Editing a minibinder against CorA

The target was the magnesium and cobalt transport protein CorA from Bacteroidota.

Target sequence: MKRPEIHKNSKVKAMNKGKLDWIIDQYLLEKIDESTFCNEYHNLFVNEMDVSTFTDIEYVIFSNLSDISQRFTEYKEDFKLWKGFVTAEELKQKVVETKARLKEQK

Starting binder: MRSIEEVSRRARLLFKFARYLLFIIDRDPEKAAKWIVELMELASKVYSELPEEVKEVIDELIERIIKKYREVRERRR

Co-folded model of the target and the binder:
Amino acid sequence: MKRPEIHKNSKVKAMNKGKLDWIIDQYLLEKIDESTFCNEYHNLFVNEMDVSTFTDIEYVIFSNLSDISQRFTEYKEDFKLWKGFVTAEELKQKVVETKARLKEQK
Amino acid sequence: MRSIEEVSRRARLLFKFARYLLFIIDRDPEKAAKWIVELMELASKVYSELPEEVKEVIDELIERIIKKYREVRERRR
Repeated sequence: MKRPEIHKNSKVKAMNKGKLDWIIDQYLLEKIDESTFCNEYHNLFVNEMDVSTFTDIEYVIFSNLSDISQRFTEYKEDFKLWKGFVTAEELKQKVVETKARLKEQK
Repeated sequence: MRSIEEVSRRARLLFKFARYLLFIIDRDPEKAAKWIVELMELASKVYSELPEEVKEVIDELIERIIKKYREVRERRR
């Protein structure tokens, strides 16, 4: 159903860093929850972006958030398995920090 | 004491980390080295509980990760 422009998806993948900024805003505006944010951010950053178009500083900023979003768990018992998981509070703090750094990069 | 749902969720965590690791190896091998250690730590906690079919898939993913990491290391010194 969702294949109107498979070829456009490839072109969008090469061009649009604004989708990462948009999904960050959706989370900060509380339009999506932590799990939705982390899954969508992962998909955008890993599968849809051509990261070769980022400046070095943009890559560091978005990659650091990706590293944190991959560690997010909604299940408190997961911390017994591995102490590297992050809570929703830690995720939000990192997203706020990321937004601030992106604004500095005008 | 673990349910099938909990075992499945833990397997999905391993797959999620493995896929992310395969993504970052080419782009950030220093970060990848740290994530390999973290993936192995998580695997050591959950691997024995996994069904044999899932263990086989995890083994193949880990081997792909190690092979890819070595190839990248050789290109970057």

All structures and changes in binding described here were predicted by computation, not measured.

The first round made the binder edits F17->Y + R27->K. F17 had rested against target W82 and F85, and R27 against target V51. The variant's predicted interaction lost strength against the parent sequence, here the starting binder. No reliable pose emerged, and neither edit could be blamed alone.

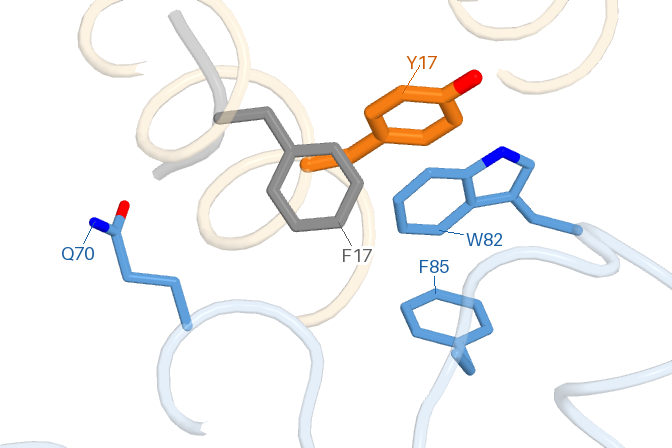
F17->Y beside target Q70, W82 and F85, with the old side chain gray, the new one orange and target residues blue. Here and below, any dashes link polar atoms that lie close in one sampled model; the text follows the consensus of the predictions, so the two can differ.

Round two tried V46->W in the binder's second helix, where the valine touched target L81. The binder was predicted to bind much like the parent sequence, which was kept. Tryptophan still met L81, but the pose shifted and contacts were traded elsewhere, so the added bulk apparently brought no net benefit.

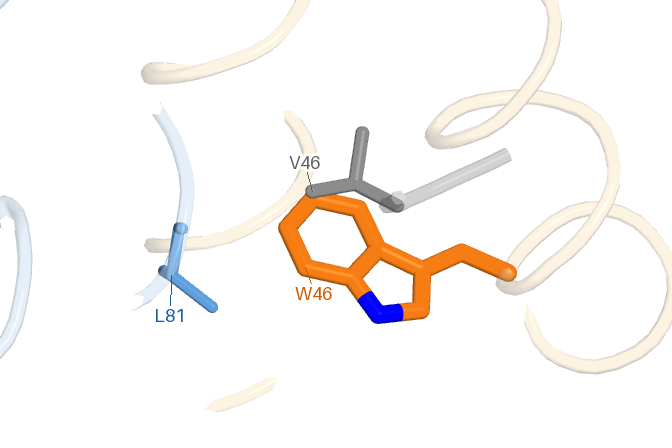
V46->W beside target L81.

Round three combined Y20->R + L42->E. Y20 had lain against target V46, S66, D67 and Q70, hydrogen bonding to the D67 backbone, while L42 touched target L81. Predicted affinity fell sharply, and the binder could not be placed with confidence. Charging two packing positions at once was a plausible cause.

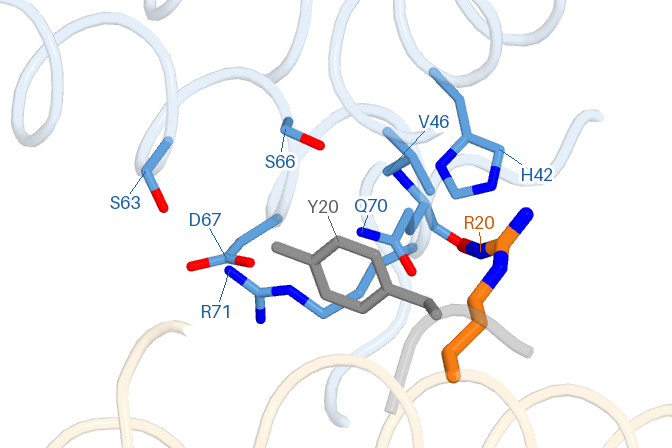
Y20->R among target V46, S66, D67 and Q70.

In round four, F23->P replaced a ring that contacted target F45 and V46. The modelled interaction lost strength, leaving no dependable pose. Proline probably both uncovered this hydrophobic patch and disturbed the binder's first helix, since it lacks a backbone hydrogen bond donor.

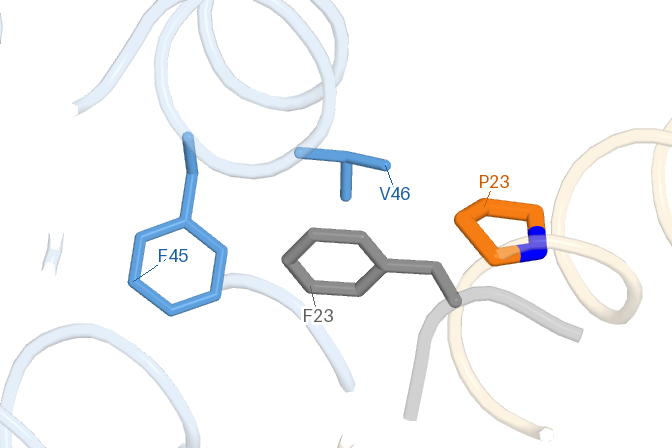
F23->P beside target F45 and V46.

Round five paired R9->I + F23->Y. R9 had leaned on target Y75 and formed a salt bridge with target D78, and F23 covered target F45 and V46. The result was a weaker predicted binder with an uncertain pose. Either the missing charge or a hydroxyl on a nonpolar patch might have been responsible.

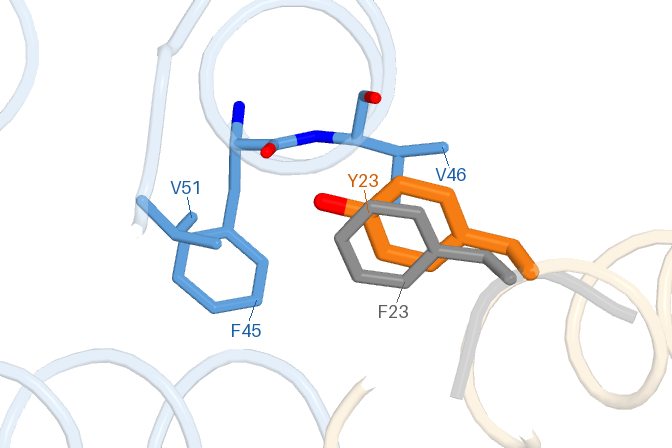
F23->Y near target F45, V46 and V51, with the variant laid onto the earlier pose.

Round six introduced K16->Y + W35->E. K16 had touched target Q70 and hydrogen bonded to its backbone. W35 spanned target D67, Q70, R71 and W82, with a hydrogen bond to D67. Computed affinity fell steeply, and no trustworthy pose remained. An acid in place of a broad ring near D67 was a likely liability, though the edits were not separated.

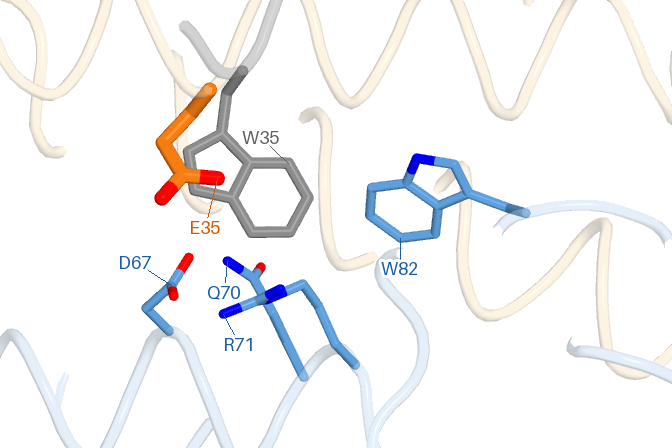
W35->E among target D67, Q70, R71 and W82.

Round seven made R27->N, at the position touching target V51. The predicted interaction gained strength, and this variant became the parent sequence. N27 kept the contact and binder F23 now reached V51 too, although binder K16 and W35 each lost a hydrogen bond. The shorter, neutral side chain may have let this end of the helix settle closer.

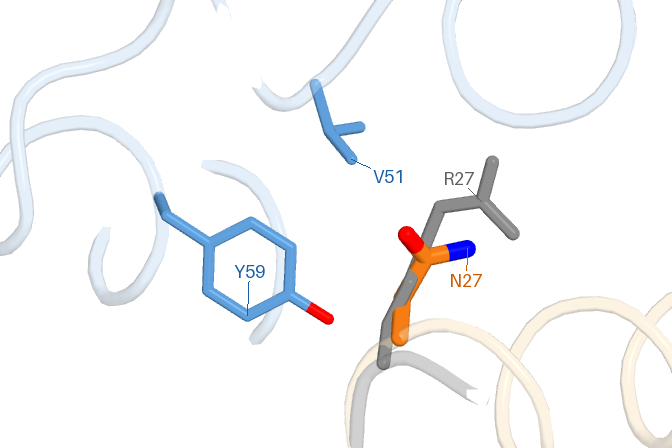
R27->N beside target V51 and Y59.

Round eight brought R10->W + K68->Y. R10 had touched target L81, whereas K68, in the third helix, had no lasting contact with the target. The binder came out stronger in the prediction, and both edits were carried forward. W10 lay on L81, binder R19 gained packing and a backbone hydrogen bond with target V46, and binder F23 reached target Y59. Y68 stayed clear of the target. An indole plausibly suited the leucine better than arginine had, but neither edit was tested alone.

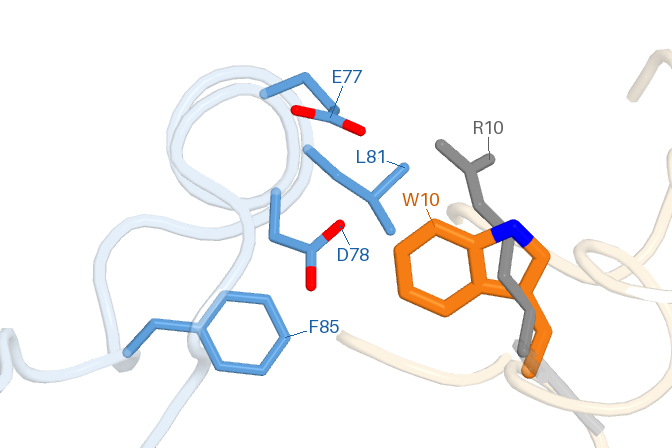
R10->W near target E77, D78, L81 and F85.

In round nine, N27->Q lengthened a side chain that sat against target V51 and Y59. Predicted affinity fell. Glutamine only grazed those residues, and binder R19 lost its hold on target V46. With the amide unchanged, the extra methylene seemed to spoil the fit.

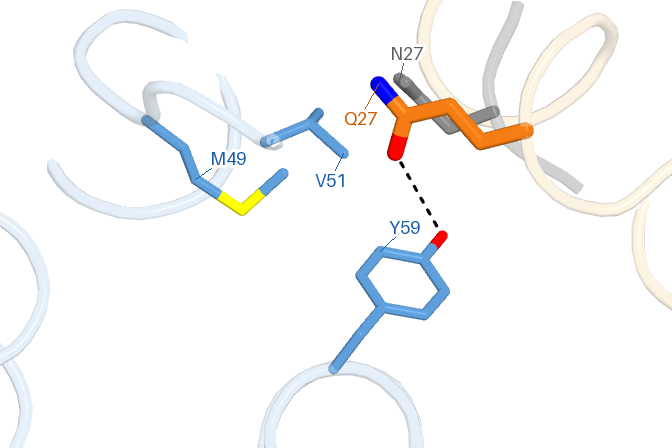
N27->Q near target M49, V51 and Y59.

Round ten tested R9->Q + W10->K, altering the residue that met target Y75 and D78 and the ring on target L81. The modelled interaction lost much of its strength, and no convincing pose was found. Giving up a salt bridge and a hydrophobic contact together probably loosened this end of the interface.

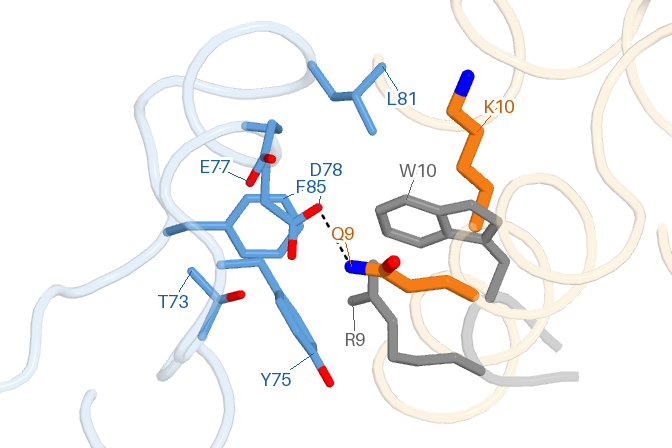
R9->Q + W10->K near target Y75, D78, L81 and F85.

Round eleven made K16->L, where the lysine now rested on target H42. The binder ended up far weaker in the model. Leucine scarcely reached target H42 and Q70, and binder R19 again let go of target V46. This rather polar site appeared to prefer the reach and flexibility of lysine.

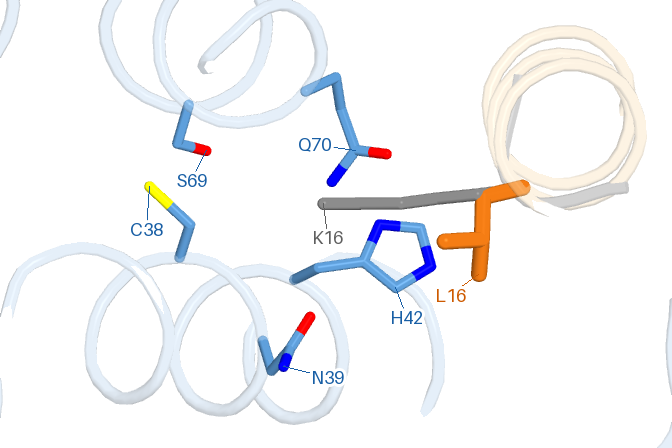
K16->L near target N39, H42 and Q70.

Round twelve joined R9->M + N27->V. R9 had engaged target Y75 and D78, and N27 target V51 and Y59. Predicted affinity dropped heavily. The pose moved, with M9 against target E77 and V27 only brushing target Y59 and S63. Binder R12 took up a salt bridge with D78, which evidently did not make up for the losses.

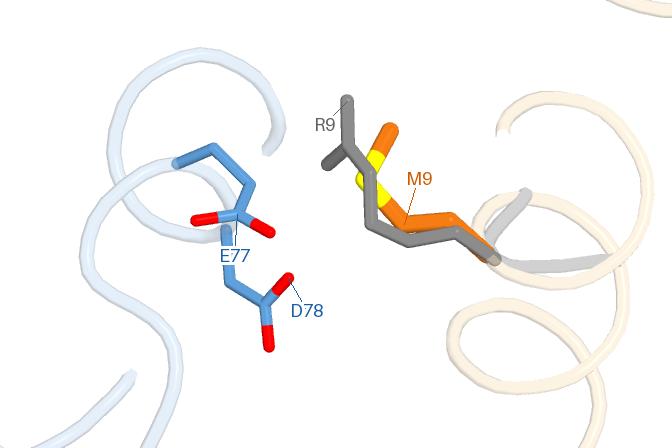
R9->M near target E77 and D78, with the old binder laid onto the new pose.

Round thirteen changed the partner of target Y75 and D78 by itself, with R9->T. The computed interaction lost a great deal of strength, and the pose became unreliable. This isolated the importance of R9, most likely because a long, positive side chain could both lie on the tyrosine and pair with the aspartate.

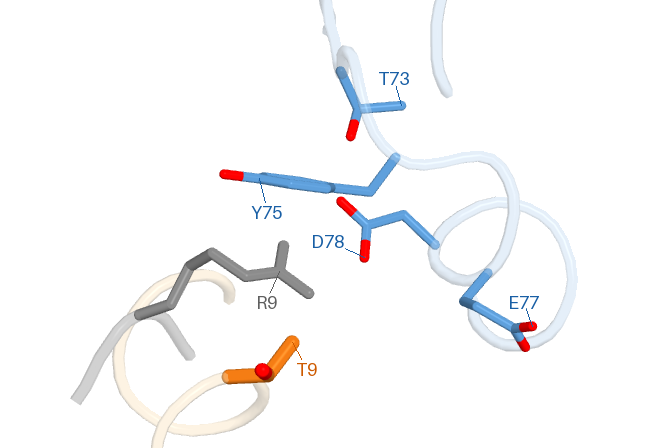
R9->T near target Y75, E77 and D78.

Round fourteen tried V7->I + D26->E, at two positions without persistent target contacts. The variant was expected to bind about as well as the parent sequence, which was retained. Neither new residue engaged the target, consistent with conservative changes outside the interface mattering little.

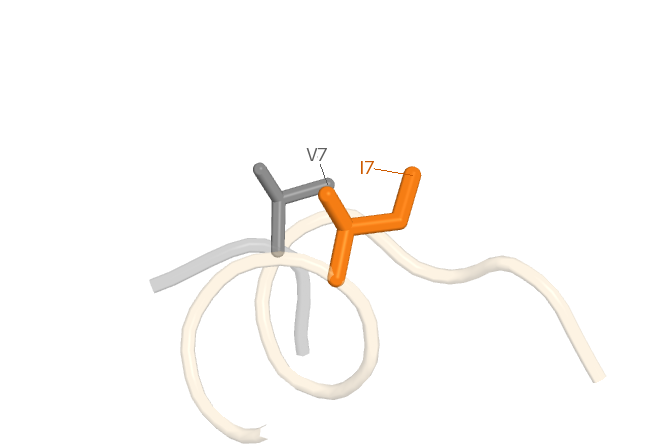
V7->I, with no target residue close enough to be drawn.

In round fifteen, W35->D replaced the ring lying across target D67 and R71. Predicted affinity fell. The aspartate sat close to the like charge of D67, while binder F17 lost target W82 and binder K31 lost its hydrogen bond to target S63. Repulsion and lost packing were the probable causes, and could also have contributed with glutamate in round six.

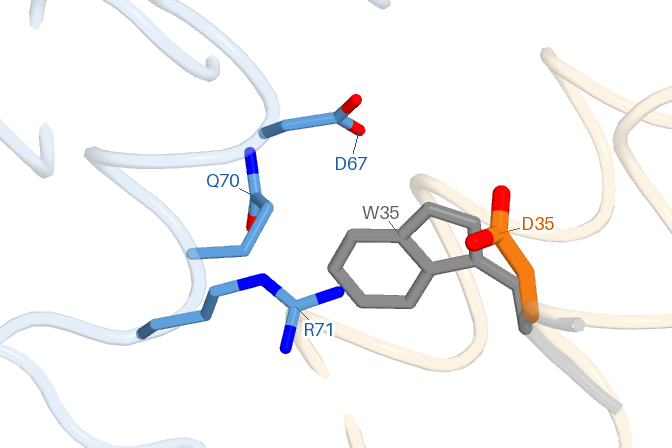
W35->D beside target D67, Q70 and R71.

Round sixteen made K31->Q. The lysine had hydrogen bonded to target S63 and formed a salt bridge with target D67. The modelled interaction weakened greatly, with no credible pose. Glutamine can donate hydrogen bonds but carries no charge, so the pairing with D67 was probably what mattered.

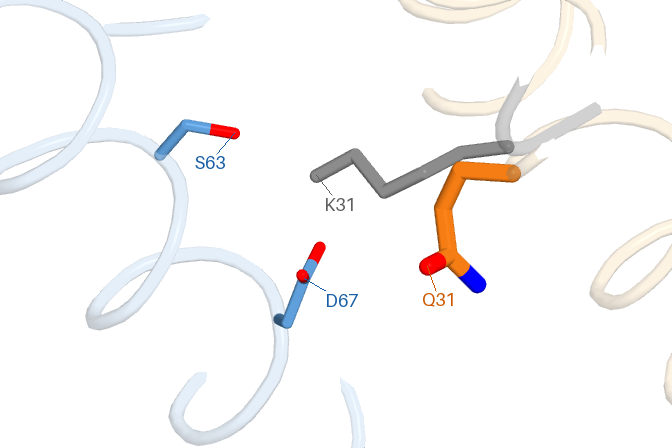
K31->Q near target S63 and D67, with the variant laid onto the earlier pose.

Round seventeen tested Y20->N, where the tyrosine covered target V46, S66, D67 and Q70 and hydrogen bonded to both the backbone and side chain of D67. The result was a much weaker predicted binder. Asparagine touched target H42 and hydrogen bonded to Q70, but binder K16 and R19 lost their contacts with target H42 and V46, respectively. A small amide apparently could not fill the ring's place.

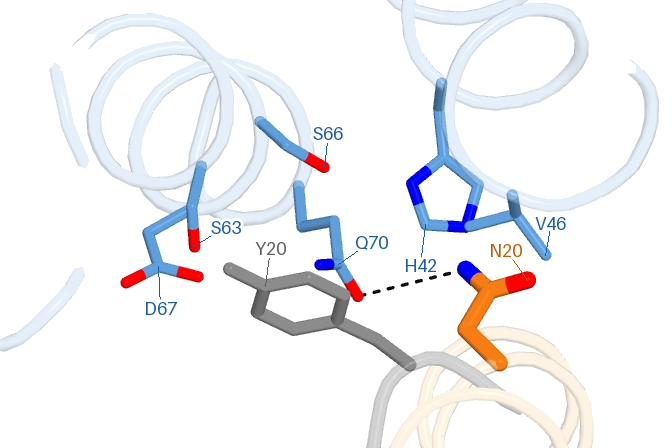
N20, from Y20->N, among target H42, V46, S66, D67 and Q70.

Round eighteen combined E38->D + K45->L. E38 had formed a salt bridge with target R71 and touched target W82, while K45 rested on target L81. Predicted affinity rose, and both edits were kept. D38 preserved both contacts, and L45 met W82 as well as L81. Binder W10 gained target F85 and binder E41 hydrogen bonded to W82, although binder V46 left L81. Leucine plausibly suited this hydrophobic patch, but the gain could only be credited to the pair.

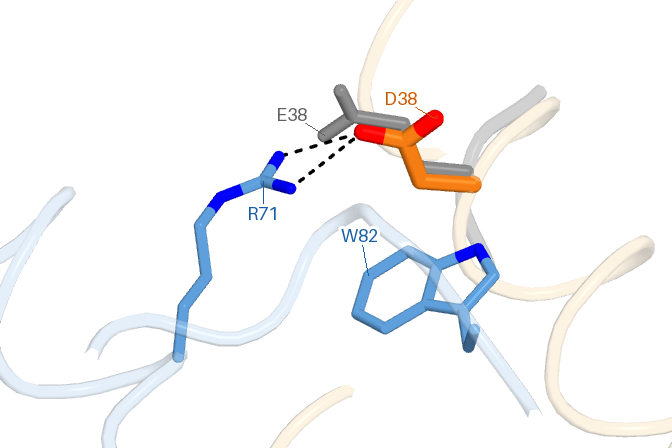
E38->D beside target R71 and W82.

That variant was the best overall. It carried R10->W + R27->N + E38->D + K45->L + K68->Y, had a confidently modelled interface and was predicted to bind far more strongly than the starting binder.

Final binder: MRSIEEVSRWARLLFKFARYLLFIIDNDPEKAAKWIVDLMELASLVYSELPEEVKEVIDELIERIIKYYREVRERRR

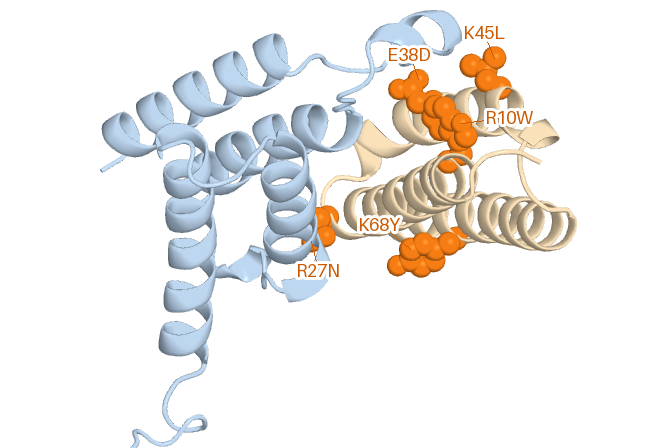
The final complex, with the target pale blue, the binder pale orange and side chains that differ from the start as orange spheres.

The predictions favored a binder that paired the target's aspartates with long, positive side chains, R9 for D78 and K31 for D67, and kept lysine at position 16 beside target N39 and H42. Between these sites they favored aromatic rings: Y20 across target V46, S66, D67 and Q70, F23 on target F45, V46, V51 and Y59, and W35 over target D67, Q70 and R71. Binder R19 on target V46 accompanied the stronger designs, and a compact asparagine at position 27 suited target V51 better than arginine or glutamine.

On evidence from paired edits, the predictions also favored covering target L81, W82 and F85 with hydrophobic residues such as W10 and L45, and retaining an acid at position 38 opposite target R71. They disfavored removing the charge at positions 9, 16 or 31, shrinking Y20, placing an acid at position 35 near target D67, and putting proline at position 23.